Redesigning a nanobody against a DUF5666 domain-containing protein

The target is a DUF5666 domain-containing protein from a Gemmatimonadales bacterium.

Target sequence: MSKLLIGAGVLTGALHHGWADYDSDRAFTLEGTIRKVEYVNPHVLVQVRPAADTTRIWLAVLAPPSRMTRRGLPQDSVRVGQSATLYGYPHREHSDEMRTERITIGDRTTELR

Starting nanobody, numbered sequentially along the chain: QVQLVESGGGLVQPGGSLRLSCAASGITSGGYSAGWYRQAPGKQRELVARSLGEGFIKYADSVKGRFTISRDNDKSTVYLQMNSLKPEDTAVYYCNIKVPGGDDDDEYESWGQGTQVTVSS

Every structure and binding effect described here was computed, not measured in a laboratory.

The first design carried three swaps in the long CDR3 loop: G101I, E107I and E109L. G101 made only slight contact with the target's L15. E107 paired backbone to backbone with the target's H16 and rested against G18, while E109 paired the same way with A14 and touched H16. Predicted binding was about unchanged, so the starting nanobody stayed the working design. I107 and L109 kept both backbone pairings, and I107 also touched H16. Since those bonds do not depend on the side chain, their survival may explain the small effect.

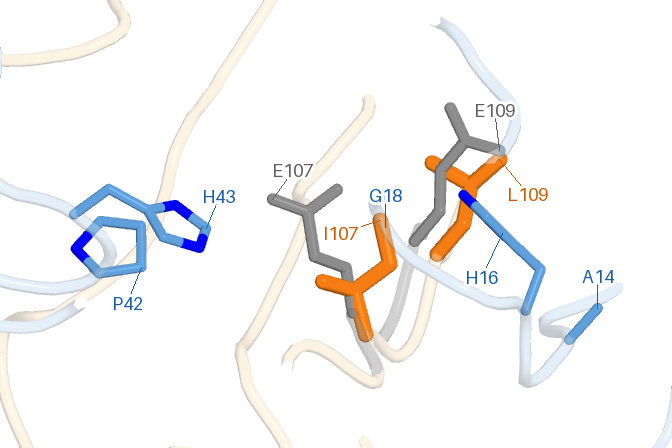
Close-up of E107I and E109L, with the old side chains in gray, the new ones in orange and the target's residues, including A14, H16 and G18, in blue. Each close-up shows one of several predicted models, with close polar atoms joined by dashes; the text counts only contacts that most of the models share.

The next design combined D106N and S110R, also in CDR3. D106 lay against the target's L15, and S110 sat at the edge of the contact, near G13. This was a poorer predicted binder, and neither swap was kept. The model could not place the new side chains reliably, so their contacts are unknown. The old contacts, both modest, do not explain the loss.

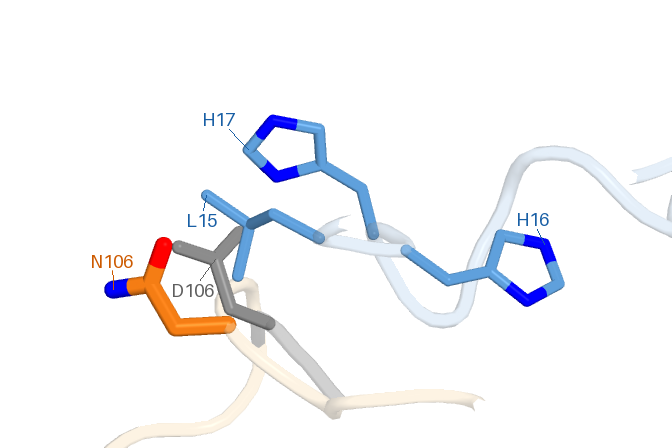
Close-up of D106N beside the target's L15, H16 and H17.

Attention then moved to CDR2 with G53T and F56R, joined by D106L in CDR3. G53 lightly touched the target's E38 and L45. F56 was far more buried, covering K36, E38, L45, V46, Q47 and L59. D106 again lay against L15. The calculation strongly disfavored this design, and the working design stood. No dependable placement emerged for the three new residues. One likely cost is putting arginine's charge among the nonpolar L45, V46 and L59, though the swaps were not tested separately.

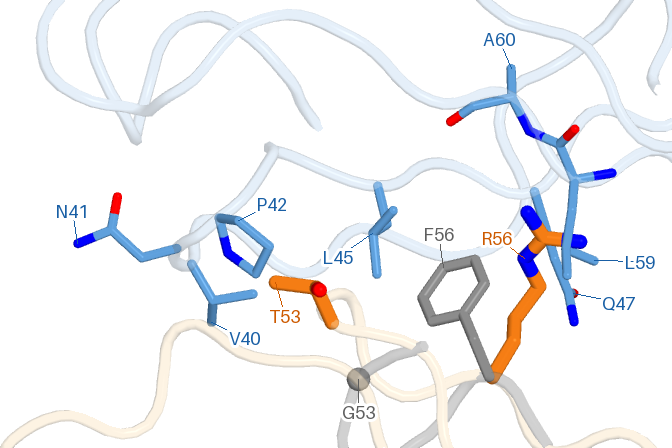
Close-up of F56R and G53T, the variant laid onto the earlier design's pose, with the target's L45, Q47 and L59 among the residues drawn.

Another design brought together S33N in CDR1 with G53D and E54I in CDR2. S33 sat close to the target's P42 without much contact, G53 lightly touched E38 and L45, and E54 hydrogen-bonded to E38 through its backbone. Predicted binding was greatly reduced, and all three swaps were dropped. Their new contacts could not be read from the model. Glycine has no side chain, so any replacement at 53 adds bulk beside the target, which may be part of the problem.

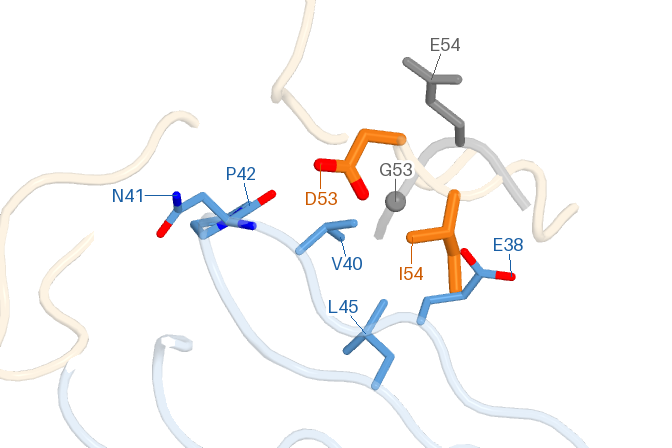
Close-up of E54I and G53D near the target's E38, P42 and L45.

The following design paired G53Y in CDR2 with D105N in CDR3. G53 had the same light contacts with E38 and L45. D105 was much busier: it paired with the target's G18 through its backbone, hydrogen-bonded to W19 and lay against it, and formed a salt bridge with R67. The result was a far weaker expected binder, so the working design did not change. The new side chains had no trustworthy positions. Asparagine is neutral and cannot form a salt bridge with R67, a plausible part of the loss.

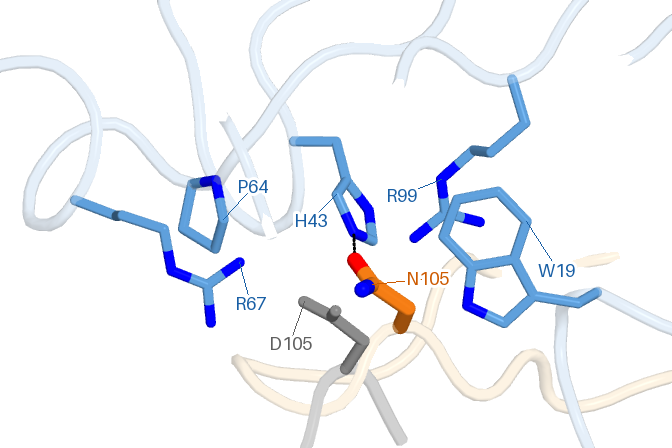
Close-up of D105N with the target's W19, R67 and R99 among the residues drawn.

Three swaps came next: G55N in CDR2, with D105S and D106N in CDR3. The backbone of G55 hydrogen-bonded to the target's K36 and E38. D105 held its contacts with G18, W19 and R67, and D106 touched L15. The calculation disfavored the combination, though less severely than the previous one, and nothing was carried forward. The new contacts could not be determined. Serine, like asparagine, lacks the negative charge that faced R67, which fits the poorer prediction without proving the cause.

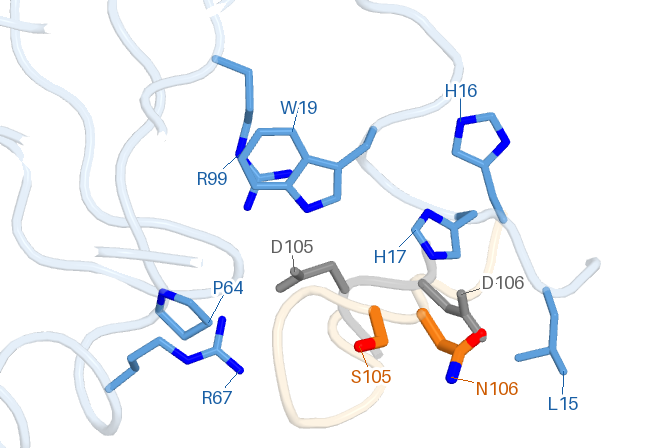
Close-up of D105S and D106N near the target's L15, W19 and R67.

A different mix was G55Q, D106Y and Y108S. G55 bonded through its backbone to K36 and E38, and D106 touched L15. Y108 hydrogen-bonded to the backbone of the target's G13 and covered G13, A14 and L15. This design came out level with the working design, which was retained. Q55 kept the backbone bonds and added contact with E38. Y106 spread over L15, H16 and H17, while S108 had only slight contact with A14. Perhaps the larger aromatic at 106 made up for the contact lost at 108.

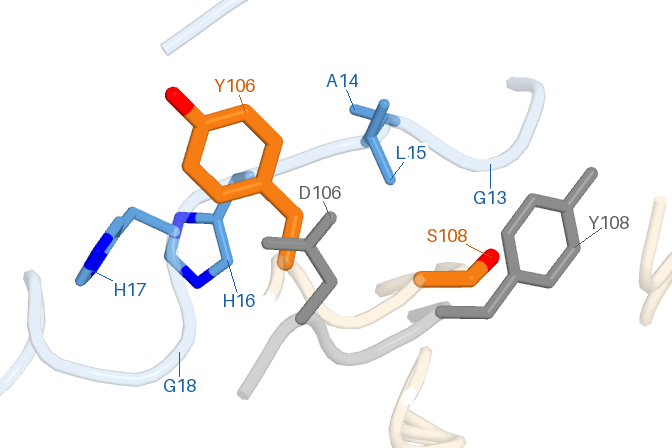
Close-up of D106Y and Y108S against the target's G13, A14, L15, H16, H17 and G18.

Then came F56H in CDR2 with K98N at the start of CDR3. F56 covered the target's patch from K36 and E38 through L45, V46 and Q47 to L59, and K98 formed a salt bridge with D21. Predicted binding fell by a large margin, and both swaps were discarded. The model gave no clear view of either replacement. Histidine is more polar than phenylalanine and may suit the nonpolar part of that patch less well, but the K98N swap leaves its share of the blame uncertain.

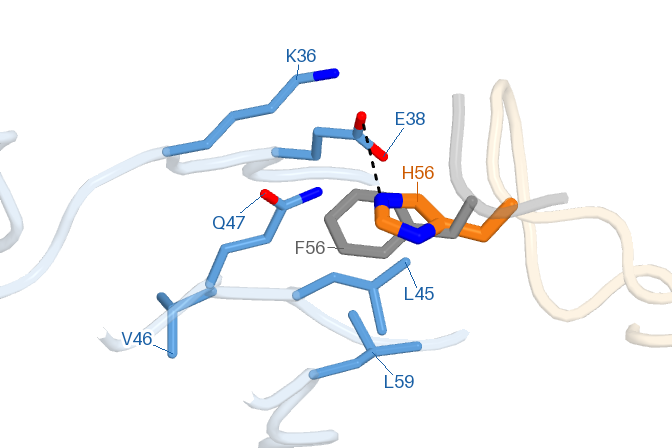
Close-up of F56H over the target's K36, E38, L45, V46, Q47 and L59.

Two CDR2 glycines changed together in the next design, G53R and G55D. G53 lightly touched E38 and L45, and G55 bonded through its backbone to K36 and E38. The pair made a far poorer predicted binder, leaving the working design in place. Where the new side chains would settle is unclear. Aspartate at 55 would bring a negative charge close to the target's negative E38, a likely source of repulsion.

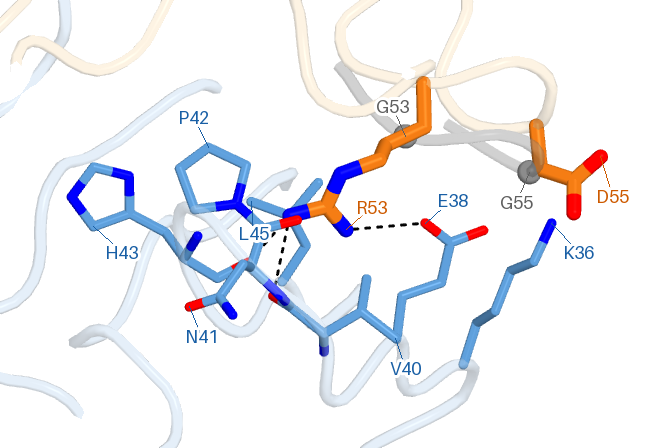
Close-up of G53R and G55D near the target's K36, E38 and L45.

The next design joined K58R in CDR2 with E107Y and Y108E in CDR3. K58 hydrogen-bonded to the backbone of the target's S95. E107 had its backbone pairing with H16 and its contact with G18, and Y108 covered G13, A14 and L15. This was a better predicted binder, so R58, Y107 and E108 entered the working design. R58 hydrogen-bonded to H94 and formed a salt bridge with E97. Y107 kept the backbone pairing and touched both H16 and G18, while E108 kept only contact with G13. The new charge pairing at 58 is a reasonable explanation, but the three swaps share the credit.

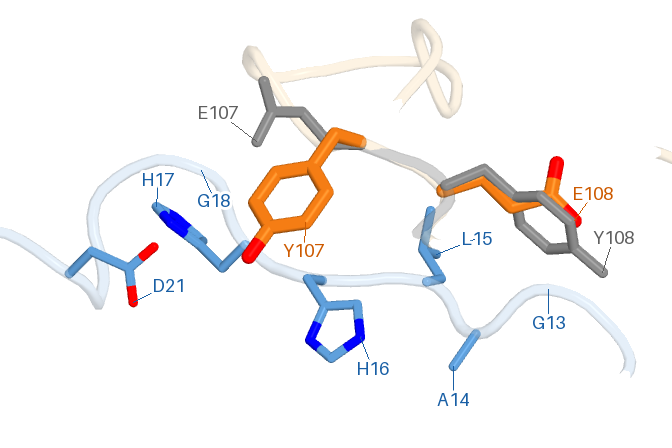
Close-up of E107Y and Y108E near the target's G13, H16, G18 and D21.

From that new base, G31N in CDR1 was combined with F56T in CDR2. G31 had slight contact with the target's N41, and F56 still covered the patch around L45, V46 and L59. The calculation favored this design too, and N31 and T56 were carried forward. The binder shifted on the target. T56 now hydrogen-bonded to E38 and touched L59, giving up most of the patch, while N31 sat lightly by N41 and P42. R58 lost its contacts with H94 and E97, but the binder's R45 gained a salt bridge with E93. With so much moving at once, the contacts do not show which swap helped.

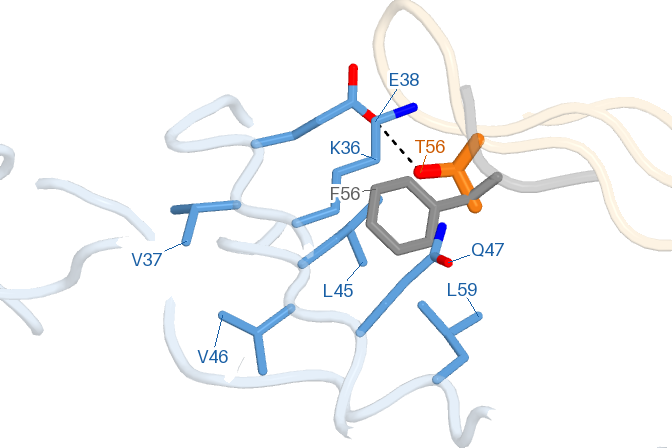
Close-up of F56T with the target's K36, E38, L45 and L59 among the residues drawn.

Two neighboring CDR3 acids were replaced next, by D104N and D105F. In the shifted pose, D104 touched P64 and formed a salt bridge with R67. D105 paired with G18, bonded to W19 and H43, and formed salt bridges with R67 and R99. The resulting design was expected to bind far more weakly, and both aspartates stayed. Neither new side chain was placed with confidence. Removing two negative charges that faced the target's arginines is the most likely cost.

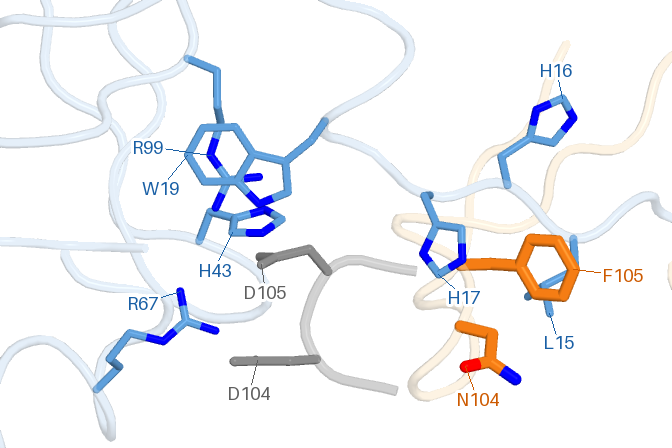
Close-up of D105F and D104N, the variant laid onto the earlier design's pose, with the target's W19, R67 and R99 among the residues drawn.

D104V and Y107I followed. D104 had its contact with P64 and its salt bridge with R67. Y107 paired through its backbone with H16, touched H16, G18 and D21, and hydrogen-bonded to D21. Here too the prediction was much poorer, and the working design held. The new contacts were not resolved. Valine has no charge to offer R67, which probably contributed, though the loss of the tyrosine may also matter.

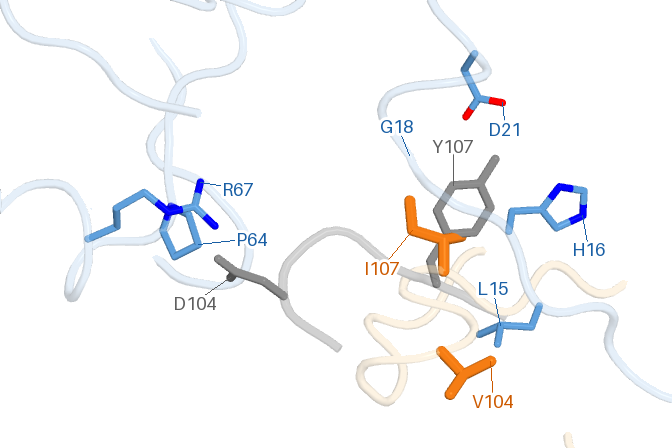
Close-up of Y107I and D104V, the variant laid onto the earlier design's pose, near the target's H16, D21 and R67.

The next three swaps were R50G and L52K in CDR2 and Y107L in CDR3. R50 touched H94 and formed a salt bridge with E97, L52 lay against L45, and Y107 contacted H16, G18 and D21. Together they were heavily disfavored by the calculation, and none was adopted. Their replacements had no reliable positions. Glycine cannot replace arginine's charge pairing with E97, one probable loss among several.

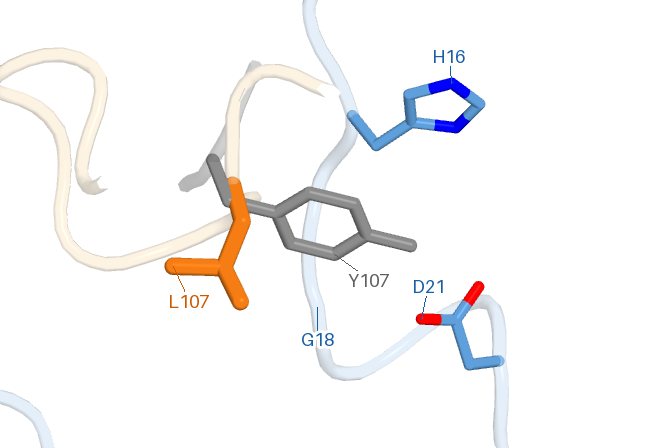
Close-up of Y107L, the variant laid onto the earlier design's pose, with the target's H16, G18 and D21.

CDR3 was altered at three places by D104Y, D106E and E109D. D104 had P64 and R67 as partners, D106 hydrogen-bonded to H17, and E109 paired through its backbone with A14 and hydrogen-bonded to H16. Predicted binding dropped sharply, so the swaps were set aside. This time the new contacts were visible. Y104 covered N41, P42 and P64, and its backbone bonded to H43. E106 and D109 only touched H17 and H16. The extra aromatic contact apparently did not repay the lost charge pairing with R67, although the other two swaps may have added to the cost.

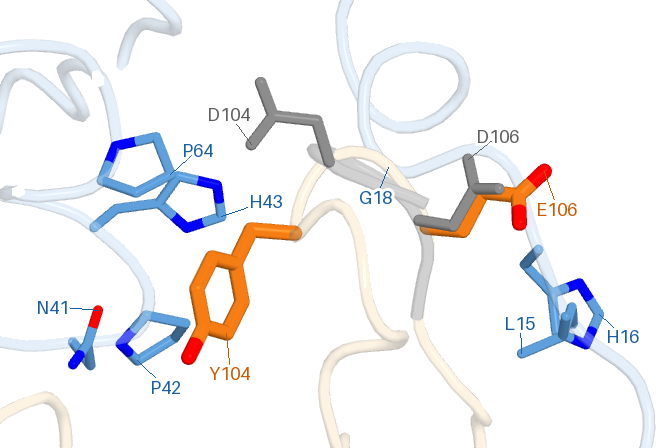
Close-up of D104Y and D106E near the target's N41, P42, H43 and P64.

Two CDR2 positions were revisited with R50D and L52M. R50 touched H94 and paired with E97, and L52 lay against L45. This was a much weaker expected binder, and the working design survived. The model left the new contacts undefined. Aspartate reverses the charge at 50 and would face the target's negative E97, a likely source of repulsion.

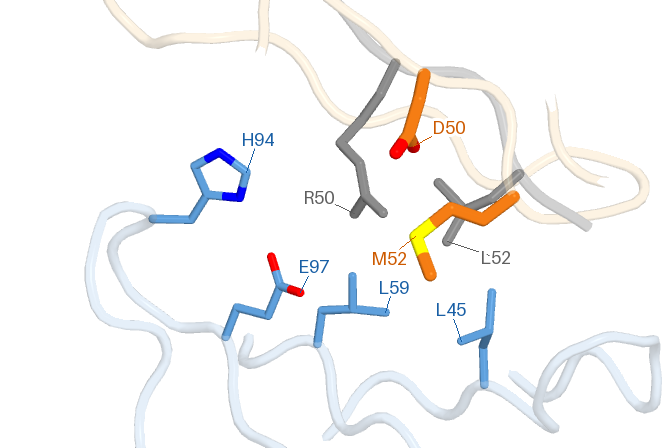
Close-up of L52M and R50D beside the target's L45, L59, H94 and E97.

In the next design, G55T was combined with T56F, which restored the original phenylalanine. G55 bonded through its backbone to K36 and E38, while T56 bonded to E38 and touched L59. The design was a better predicted binder, and T55 and F56 joined the working design. T55 kept the backbone bonds and gained further hydrogen bonds to the same two residues. F56 again covered the patch from K36 to L59. The binder shifted once more, N31 gained a hydrogen bond to N41, and R58 regained contact with H94. Added polar bonding beside renewed nonpolar contact may explain the gain, with the credit shared.

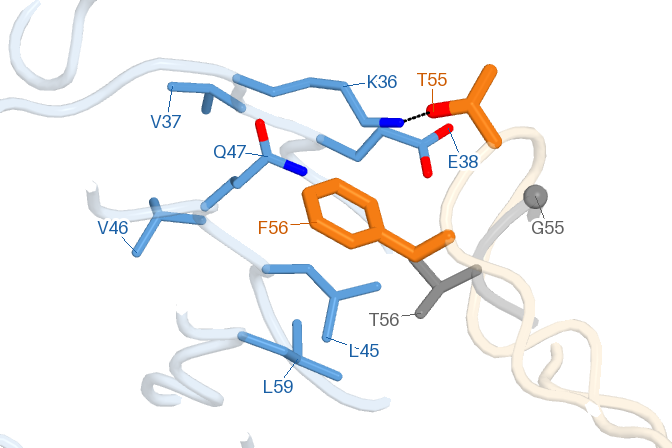
Close-up of T56F and G55T over the target's K36, E38, L45, V46 and L59.

The last design tried D104E with E109V in CDR3. D104 now formed salt bridges with both R67 and R70, while E109 had no steady contact with the target. Predicted binding was far poorer, so D104 and E109 remained. E104 had only slight contact with R67, while V109 paired through its backbone with A14 and touched H16. N31 also lost its bond to N41. Glutamate carries the same charge as aspartate but is longer, and that extra length may not fit here.

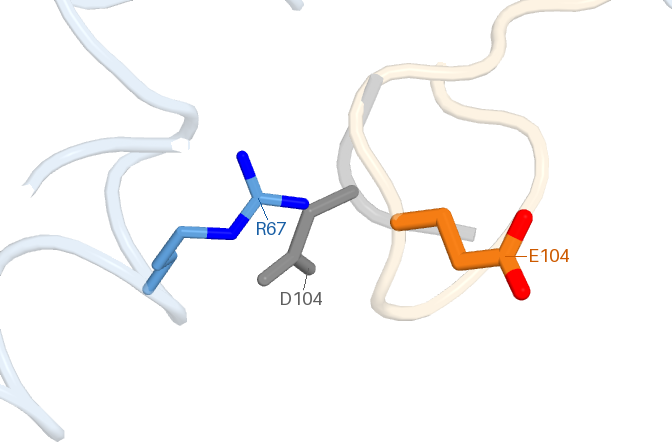
Close-up of D104E, the old binder laid onto the new pose, with the target's R67.

The overall best is therefore the design that gained G55T and T56F. Relative to the start it carries G31N, G55T, K58R, E107Y and Y108E, and it is predicted to bind far more strongly.

Final sequence: QVQLVESGGGLVQPGGSLRLSCAASGITSGNYSAGWYRQAPGKQRELVARSLGETFIRYADSVKGRFTISRDNDKSTVYLQMNSLKPEDTAVYYCNIKVPGGDDDDYEESWGQGTQVTVSS

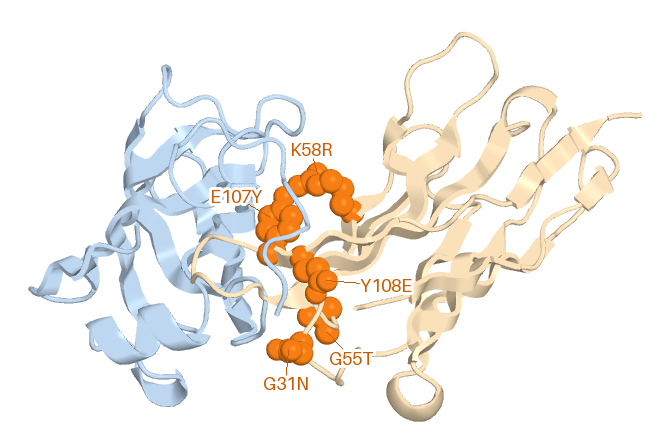
The whole final complex, with the target in pale blue, the binder in pale orange and the side chains that differ from the start as orange spheres.

What the predictions favor for this target is a CDR2 that joins nonpolar contact to polar bonding, and a CDR3 that brings negative charge to the target's arginines. At 56, a phenylalanine covers L45, V46 and L59. Designs with arginine or histidine there fared far worse, but threonine was accepted alongside G31N, so the aromatic ring looks favorable rather than essential. At 55, a small polar threonine bonds to K36 and E38. Glutamine was neutral in its mix, while aspartate appeared in a far poorer one.

Position 58 favors arginine, which in the final model pairs with the target's D96 and E97. Position 50 also seems to want a positive charge, since both designs that removed it did far worse, although R50 is not among the main contacts of the final model. At 31, asparagine bonds to N41, but its own contribution was never isolated.

In CDR3, aspartates at 104 and 105 face R67, with R70 and R99 close by. Every design that replaced either one lost predicted binding, and even glutamate at 104 came with a large drop. Tyrosine at 107 is favored over isoleucine or leucine in the improved designs, though those swaps never came alone.

The main things to avoid are negative charge near E38 or E97, loss of the aspartates facing the arginines, and any side chain at 53, where all four replacements of glycine came in far poorer designs. Because nearly every lesson here comes from combined swaps, single changes at 53, 56 and 104 would be the most useful next comparisons.